Designing a nanobody against a Rieske iron-sulphur domain

The target was a Rieske (2Fe-2S) iron-sulphur domain protein from Actinomycetota.

Target sequence: MPLCRVGELAPGEMRRVVREDGPPLAVYNVDGVFHATDDTCTHARASLTEGDLDGCEVVCPVHMGAFDVRSGEPLCFPVTRALRTYEVAVEDGVVWALDSAPARS

Starting nanobody, numbered sequentially along the chain: QVQLQESGGGLVQPGGSLRLSCAASGLVSSKDSMSWYRQAPGKERELVATTIPLSGRTQYADSVKGRFTISRDNAKNTVSLQMNSLKPEDTAVYYCNLGLRGSYYIEPYWGQGTQVTVSS

Backbone model:
């Protein structure tokens, strides 16, 4: 699914991407490289794109848990579970999330 | 086995200062998160201060910003909390937290807690 155009998201920026068939995604520009994850924090129903991004670290705005957006790896308590990440492709100036179907519970 | 040793709590007058310390032993590294939480009677345990792995950035609860300072000594796996300008509302049991990182999971460990009492 399309996330954004390359020029719409500067390094250090992130954006929520609403979709009809599941929870929102987040897209991040980390030093010119695009990454994608679920937007919902694994600890609580909080939007990560409403938090803070510094380098590759996104901090949840509610309880200050943190993730590495490149791998989805949790970095600090209170988060304990990884984010789902999505493979990203850039084609014709558009950033795409690949294989974006919601995970089964 | 990971163990956490907290120290530095006590009774202090409003406006006073305390310094809490927590040393982690066992298989712990600088990639593991260390933070301070507190729990006042009848309230939920809340984050006070943390250091974020990778960057080493510090984060604070709004109620303590400008008064408390967290610091971490990675060589000793020790985290400290300097608490200045203490208020009665800071009265709580303070807990050291270690977030032990696995590949896709964080396992939390808690100290036994140290009482901080700020009495008018």
């Amino acid at each position: 699914m399309p996330l954004c155009r390359v020029g719409e998201l500067a390094p250090g920026e992130m954006r929520r991407v609403v979709r009809e068939d599941g929870p929102p995604l987040a897209v991040y520009n980390v030093d010119g490289v695009f990454h994608a994850t679920d937007d919902t924090c694994t600890h609580a129903r909080a939007s990560l794109t409403e938090g803070d991004l510094d380098g590759c670290e996104v901090v949840c705005p509610v309880h200050m848990g943190a993730f590495d957006v490149r791998s989805g790896e949790p970095l600090c308590f209170p988060v304990t579970r990884a984010l789902r990440t999505y493979e990203v492709a850039v084609e014709d100036g558009v950033v795409w999330a690949l294989d974006s179907a919601p995970a089964r519970s | 086995q990971v163990q956490l040793q907290e120290s530095g709590g006590g009774l202090v007058q409003p406006g006073g200062s305390l310094r809490l310390s927590c040393a982690a032993s066992g298989l712990v590294s600088s990639k593991d998160s260390m933070s301070w939480y507190r729990q006042a009677p009848g309230k939920e345990r809340e984050l006070v201060a943390t250091t974020i792995p990778l960057s080493g950035r510090t984060q604070y609860a709004d109620s303590v910003k400008g008064r408390f300072t967290i610091s971490r000594d990675n060589a000793k796996n020790t985290v400290s909390l300097q608490m200045n300008s203490l208020k009665p509302e800071d009265t709580a049991v303070y807990y050291c937290n270690l977030g032990l990182r696995g590949s896709y999971y964080i396992e939390p460990y808690w100290g036994q807690g140290t009482q901080v009492t700020v009495s008018s």

Every structure and every statement about binding here came from computation, not experiment.

1. For the nanobody's R57M and R101A variant, the predicted strength of binding shrank. R57 in CDR2 had formed salt bridges with target D52, D54 and E57, while R101 in CDR3 had paired with target E73 and lain against L75. Removing positive charge opposite these acids was a plausible cause, but the variant had no reliable pose, and neither replacement could be blamed alone.

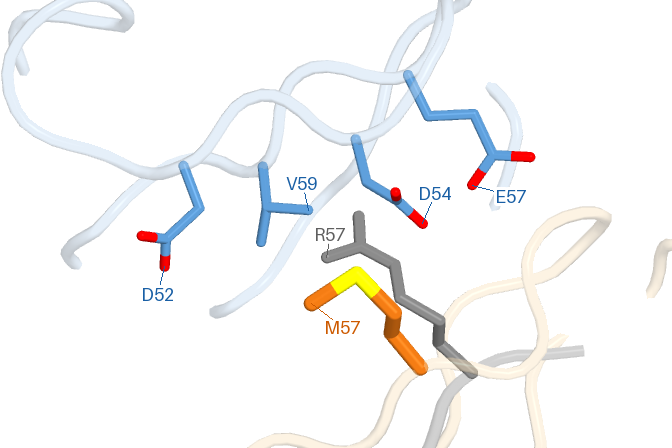
R57M near target D52, D54, E57 and V59, with the old side chain gray, the new one orange and target residues blue. The close-ups each come from a single predicted structure, whose polar contacts are dashed; some don't hold up in repeat predictions, and the text doesn't count them.

2. What L54W, N97L, R101A and P108G did to predicted binding was weaken it. Binder L54 in CDR2 had rested on target E57 and L75, and N97 and P108 in CDR3 on target F77. No dependable pose emerged, leaving added bulk, a more flexible loop and the loss of R101's charge as possible causes.

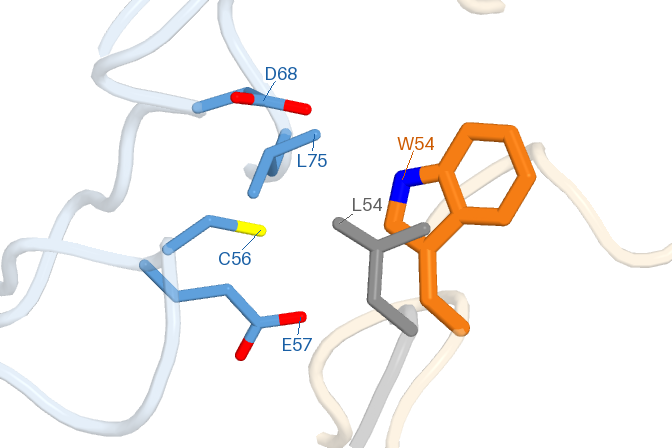
L54W near target C56, E57, D68 and L75.

3. With S55T, T58L, Y104G and I106A, the modelled interface bound worse. In CDR2, S55 had hydrogen-bonded to target E57, while T58 had no lasting contact. In CDR3, Y104 had only grazed the target, but I106 had packed against target P74, L75, C76 and T80. Alanine would fill less of that space, although this uncertainly placed candidate could not isolate the effect.

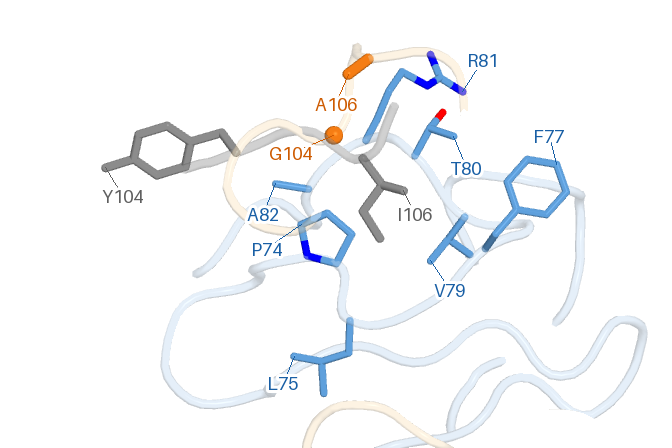
I106A and Y104G laid onto the earlier pose, near target P74, L75, F77, T80 and A82.

4. Introducing I106L alone gave looser predicted binding. Besides its packing, the isoleucine had shared a backbone hydrogen bond with target T80. Leucine is equally large and hydrophobic, differing in where it branches. The candidate could not be placed with confidence, and the old contacts did not explain the loss.

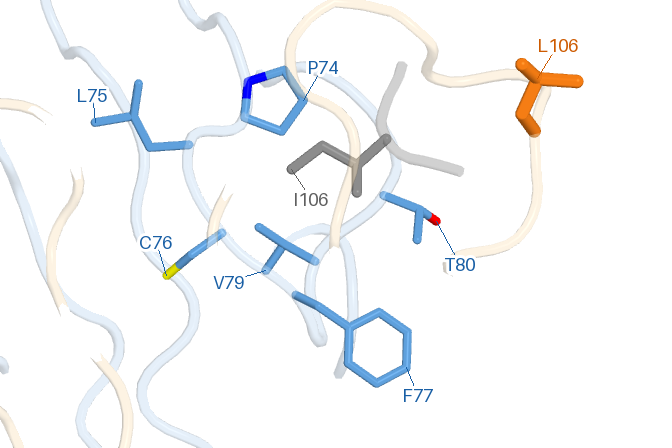
I106L laid onto the earlier pose, near target P74, L75, C76, F77 and T80.

5. For the Y104L variant, computed binding strength fell. The binder's tyrosine had merely brushed target P74, T80, R81 and A82, and the leucine variant had no trustworthy pose. Such light contacts offered little explanation, and the starting design remained the running best.

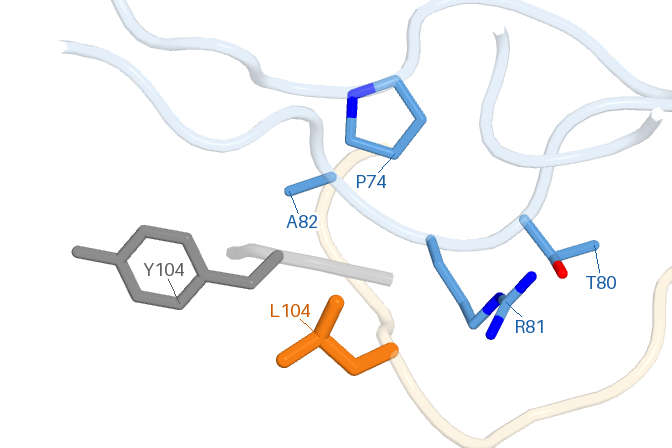
Y104L laid onto the earlier pose, near target P74, T80, R81 and A82.

6. Together, I52L and S103N strengthened predicted binding. In CDR2, I52 had touched target A66, whereas leucine lay against target E57 and V59. In CDR3, S103 had skimmed target E73, and asparagine made no persistent contact. Binder Y104 also settled onto target S71, E73 and A82, while binder R57 lost its salt bridge to target E57. The new packing may have outweighed that loss, and both replacements entered the running best.

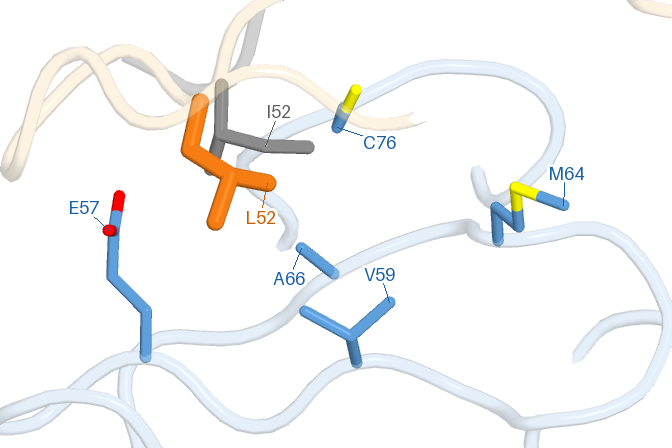
I52L near target E57, V59, M64, A66 and C76.

7. With K31R, the modelled interface bound about as well as before. The CDR1 lysine had made no regular contact, while arginine formed a salt bridge with target E73. An exposed charge pair may gain little over contact with water. The running best was unchanged.

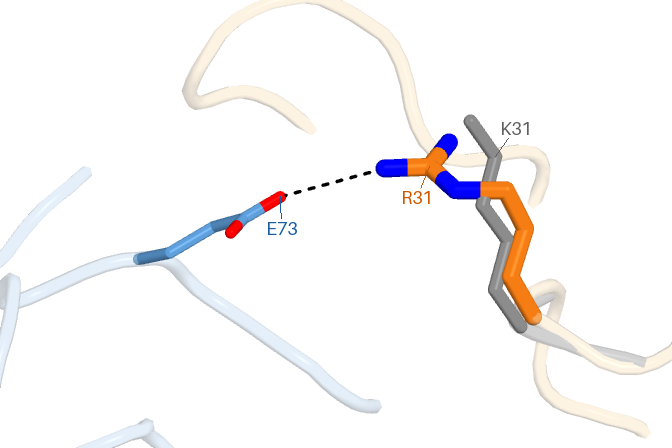
K31R near target E73.

8. Introducing K31R, Q59R, Y104M and Y105M gave tighter predicted binding. Binder R31 again paired with target E73. In CDR2, Q59 had scarcely reached target V59 and M64, but arginine formed salt bridges with target D52 and D54. M104 kept the tyrosine's contacts with target S71, E73 and A82, while M105 largely gave up packing on target T80. Binder P53 gained contact with target C76, and binder S33 lost its hydrogen bond to the backbone of target F77. Better charge matching was a plausible reason, though no replacement earned separate credit. All four were carried forward.

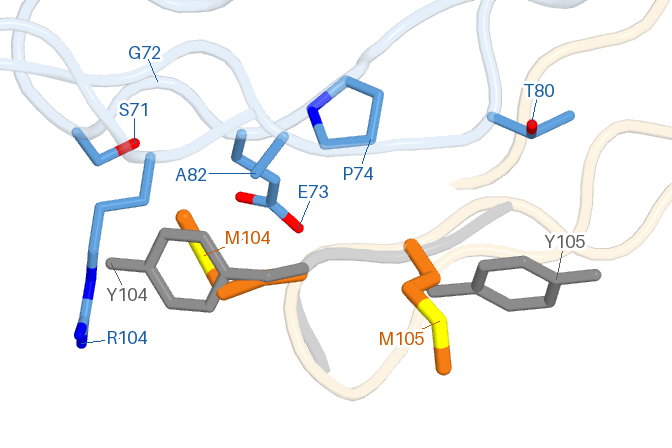
Y104M and Y105M near target S71, G72, E73, P74, T80 and A82.

9. For the L52V and R59Y variant, predicted binding strength shrank sharply. Binder L52 had been packing against target D54, E57 and V59, and binder R59 pairing with target D52 and D54. Valine is shorter and tyrosine uncharged, so either could have mattered. No credible pose was obtained.

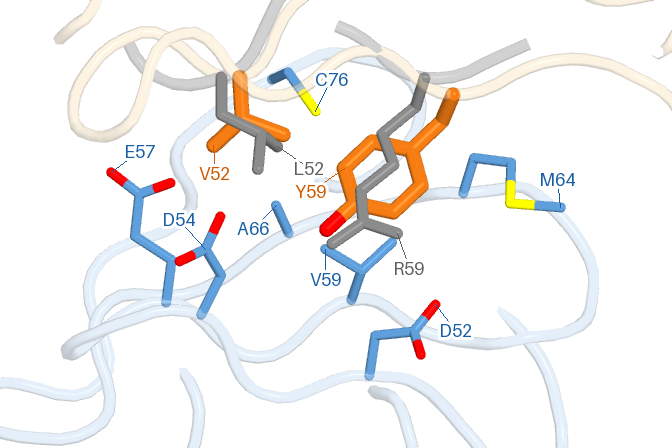
R59Y and L52V near target D52, D54, E57 and V59.

10. S55N with I106Y greatly weakened computed binding. Binder S55 had held target E57 through both backbone and side chain, and I106 had sat against the target's P74 to C76 stretch and T80. Larger side chains might have crowded either site, but the placement was too uncertain to tell.

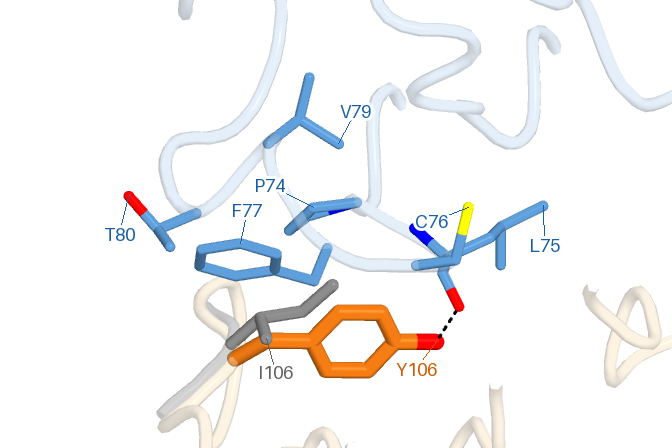
I106Y near target P74, L75, C76, F77 and T80.

11. With R31N, L52V, L54A and N97F, the modelled interface bound far worse. The candidate removed the charge that binder R31 had offered target E73, shortened both leucines beside target E57, and put a ring where N97 had met target F77. With no reliable pose, these effects could not be separated.

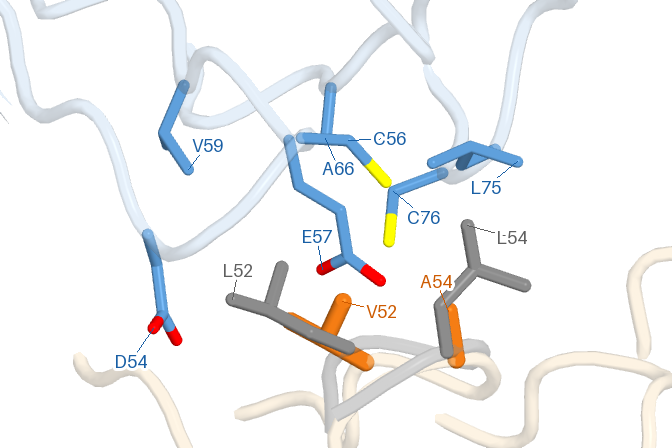
L52V and L54A near target D54, E57, V59 and L75.

12. Introducing I106L into the running best gave tighter predicted binding. Leucine kept the isoleucine's packing and backbone hydrogen bond to target T80, and also reached target F77. Binder S33 gained a hydrogen bond to the backbone of target L75, binder R59 touched target V59, and M104 touched target G72. The same replacement had lost ground in candidate 4, so its value apparently depended on the intervening changes. This time it was kept.

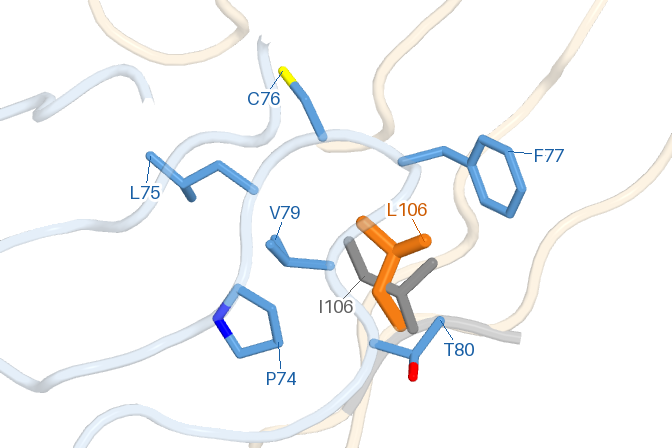
I106L near target P74, L75, C76, F77 and T80.

13. For the R101Y and N103P variant, expected binding strength dropped steeply. Binder R101 had paired with target E73 and leaned on L75, while N103 had no stable contact. Tyrosine removed the charge and proline could have distorted CDR3, but no convincing pose showed what happened.

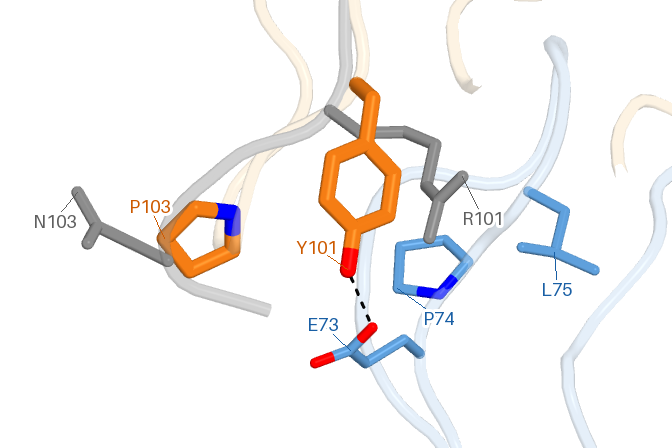
R101Y and N103P near target E73, P74 and L75.

14. What R101Y alone did to predicted binding was weaken it severely, again without a dependable pose. The proline was therefore not needed for a large loss. Arginine probably suited this site by offering both a charge for target E73 and a flexible hydrocarbon stem for target L75.

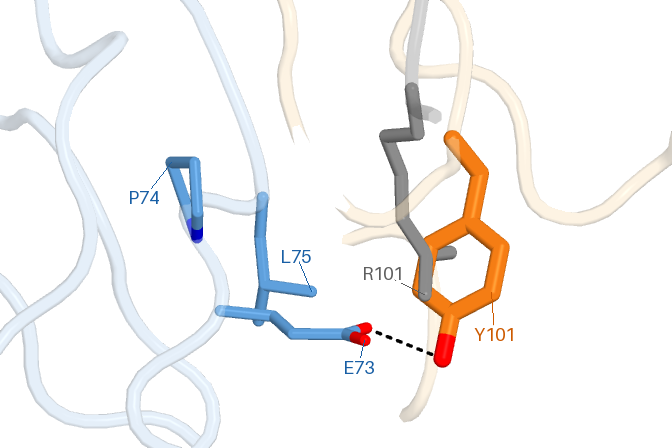
R101Y near target E73, P74 and L75.

15. With L106F, the modelled interface bound much worse. Phenylalanine touched the same target residues as leucine, P74 through F77 and T80, but the backbone hydrogen bond to T80 disappeared. The larger ring may have pushed the binder's main chain out of position.

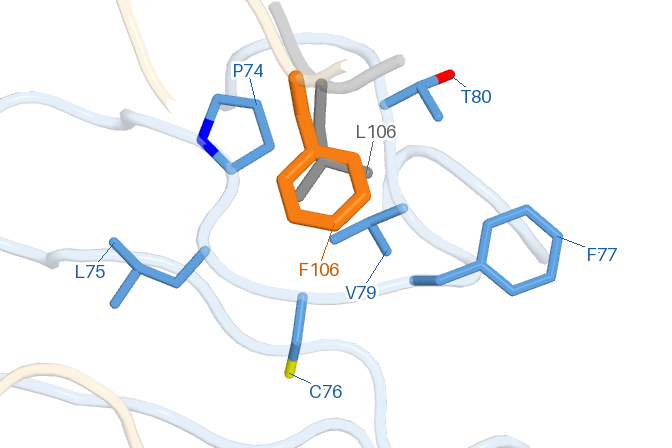
L106F near target P74, L75, C76, F77 and T80.

16. Introducing L54Y gave far looser predicted binding. Binder L54 had packed against target E57, D68 and L75, with its backbone hydrogen-bonded to E57. The variant's placement was uncertain, but an aromatic ring may have been too bulky here, consistent with the earlier candidate containing L54W.

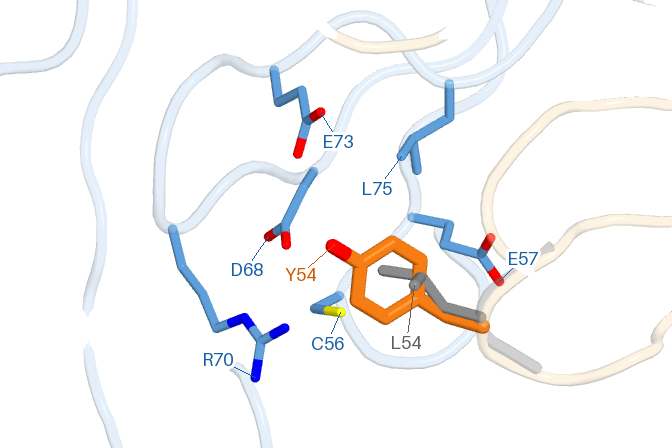
L54Y laid onto the earlier pose, near target C56, E57, D68 and L75.

17. For the L106N variant, computed binding strength shrank greatly, and no firm pose was found. Asparagine is close to leucine in size but polar, so it probably suited the largely hydrophobic surface of target P74 through F77 poorly.

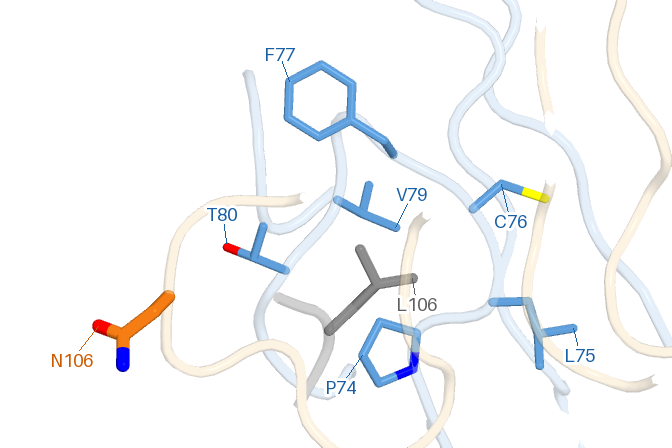
L106N laid onto the earlier pose, near target P74, L75, C76, F77 and T80.

The best design overall was candidate 12, carrying K31R, I52L, Q59R, S103N, Y104M, Y105M and I106L. It was predicted to bind far better than the start, with moderate confidence in its interface.

Final sequence: QVQLQESGGGLVQPGGSLRLSCAASGLVSSRDSMSWYRQAPGKERELVATTLPLSGRTRYADSVKGRFTISRDNAKNTVSLQMNSLKPEDTAVYYCNLGLRGNMMLEPYWGQGTQVTVSS

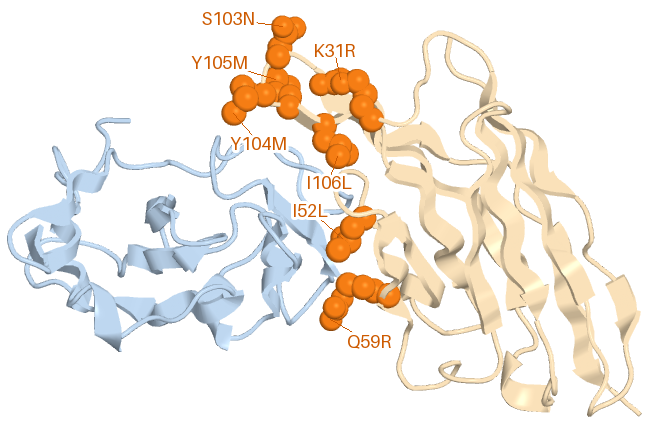
The final complex, with the target pale blue, the binder pale orange and side chains differing from the start as orange spheres.

The predictions favored positive charge opposite the target's acids: binder R31 and R101 at target E73, and binder R57 and R59 at the target's D52/D54 patch. The clearest evidence was for R101, whereas R31 alone made little difference. Around target E57, they favored leucines at binder positions 52 and 54 and a small hydrogen-bonding serine at 55.

On the target's hydrophobic loop, they favored an aliphatic side chain at binder 106 that preserved the backbone bond to target T80, with leucine preferred only in the later background. Binder M104 covered target S71 to E73 and A82. Binder Y37, N97, P108 and W110 surrounded target F77, though none was varied alone. The predictions argued against aromatic rings at binder 54, 101 and 106, a polar side chain at 106, and combinations that shortened the CDR2 leucines or removed interface arginines.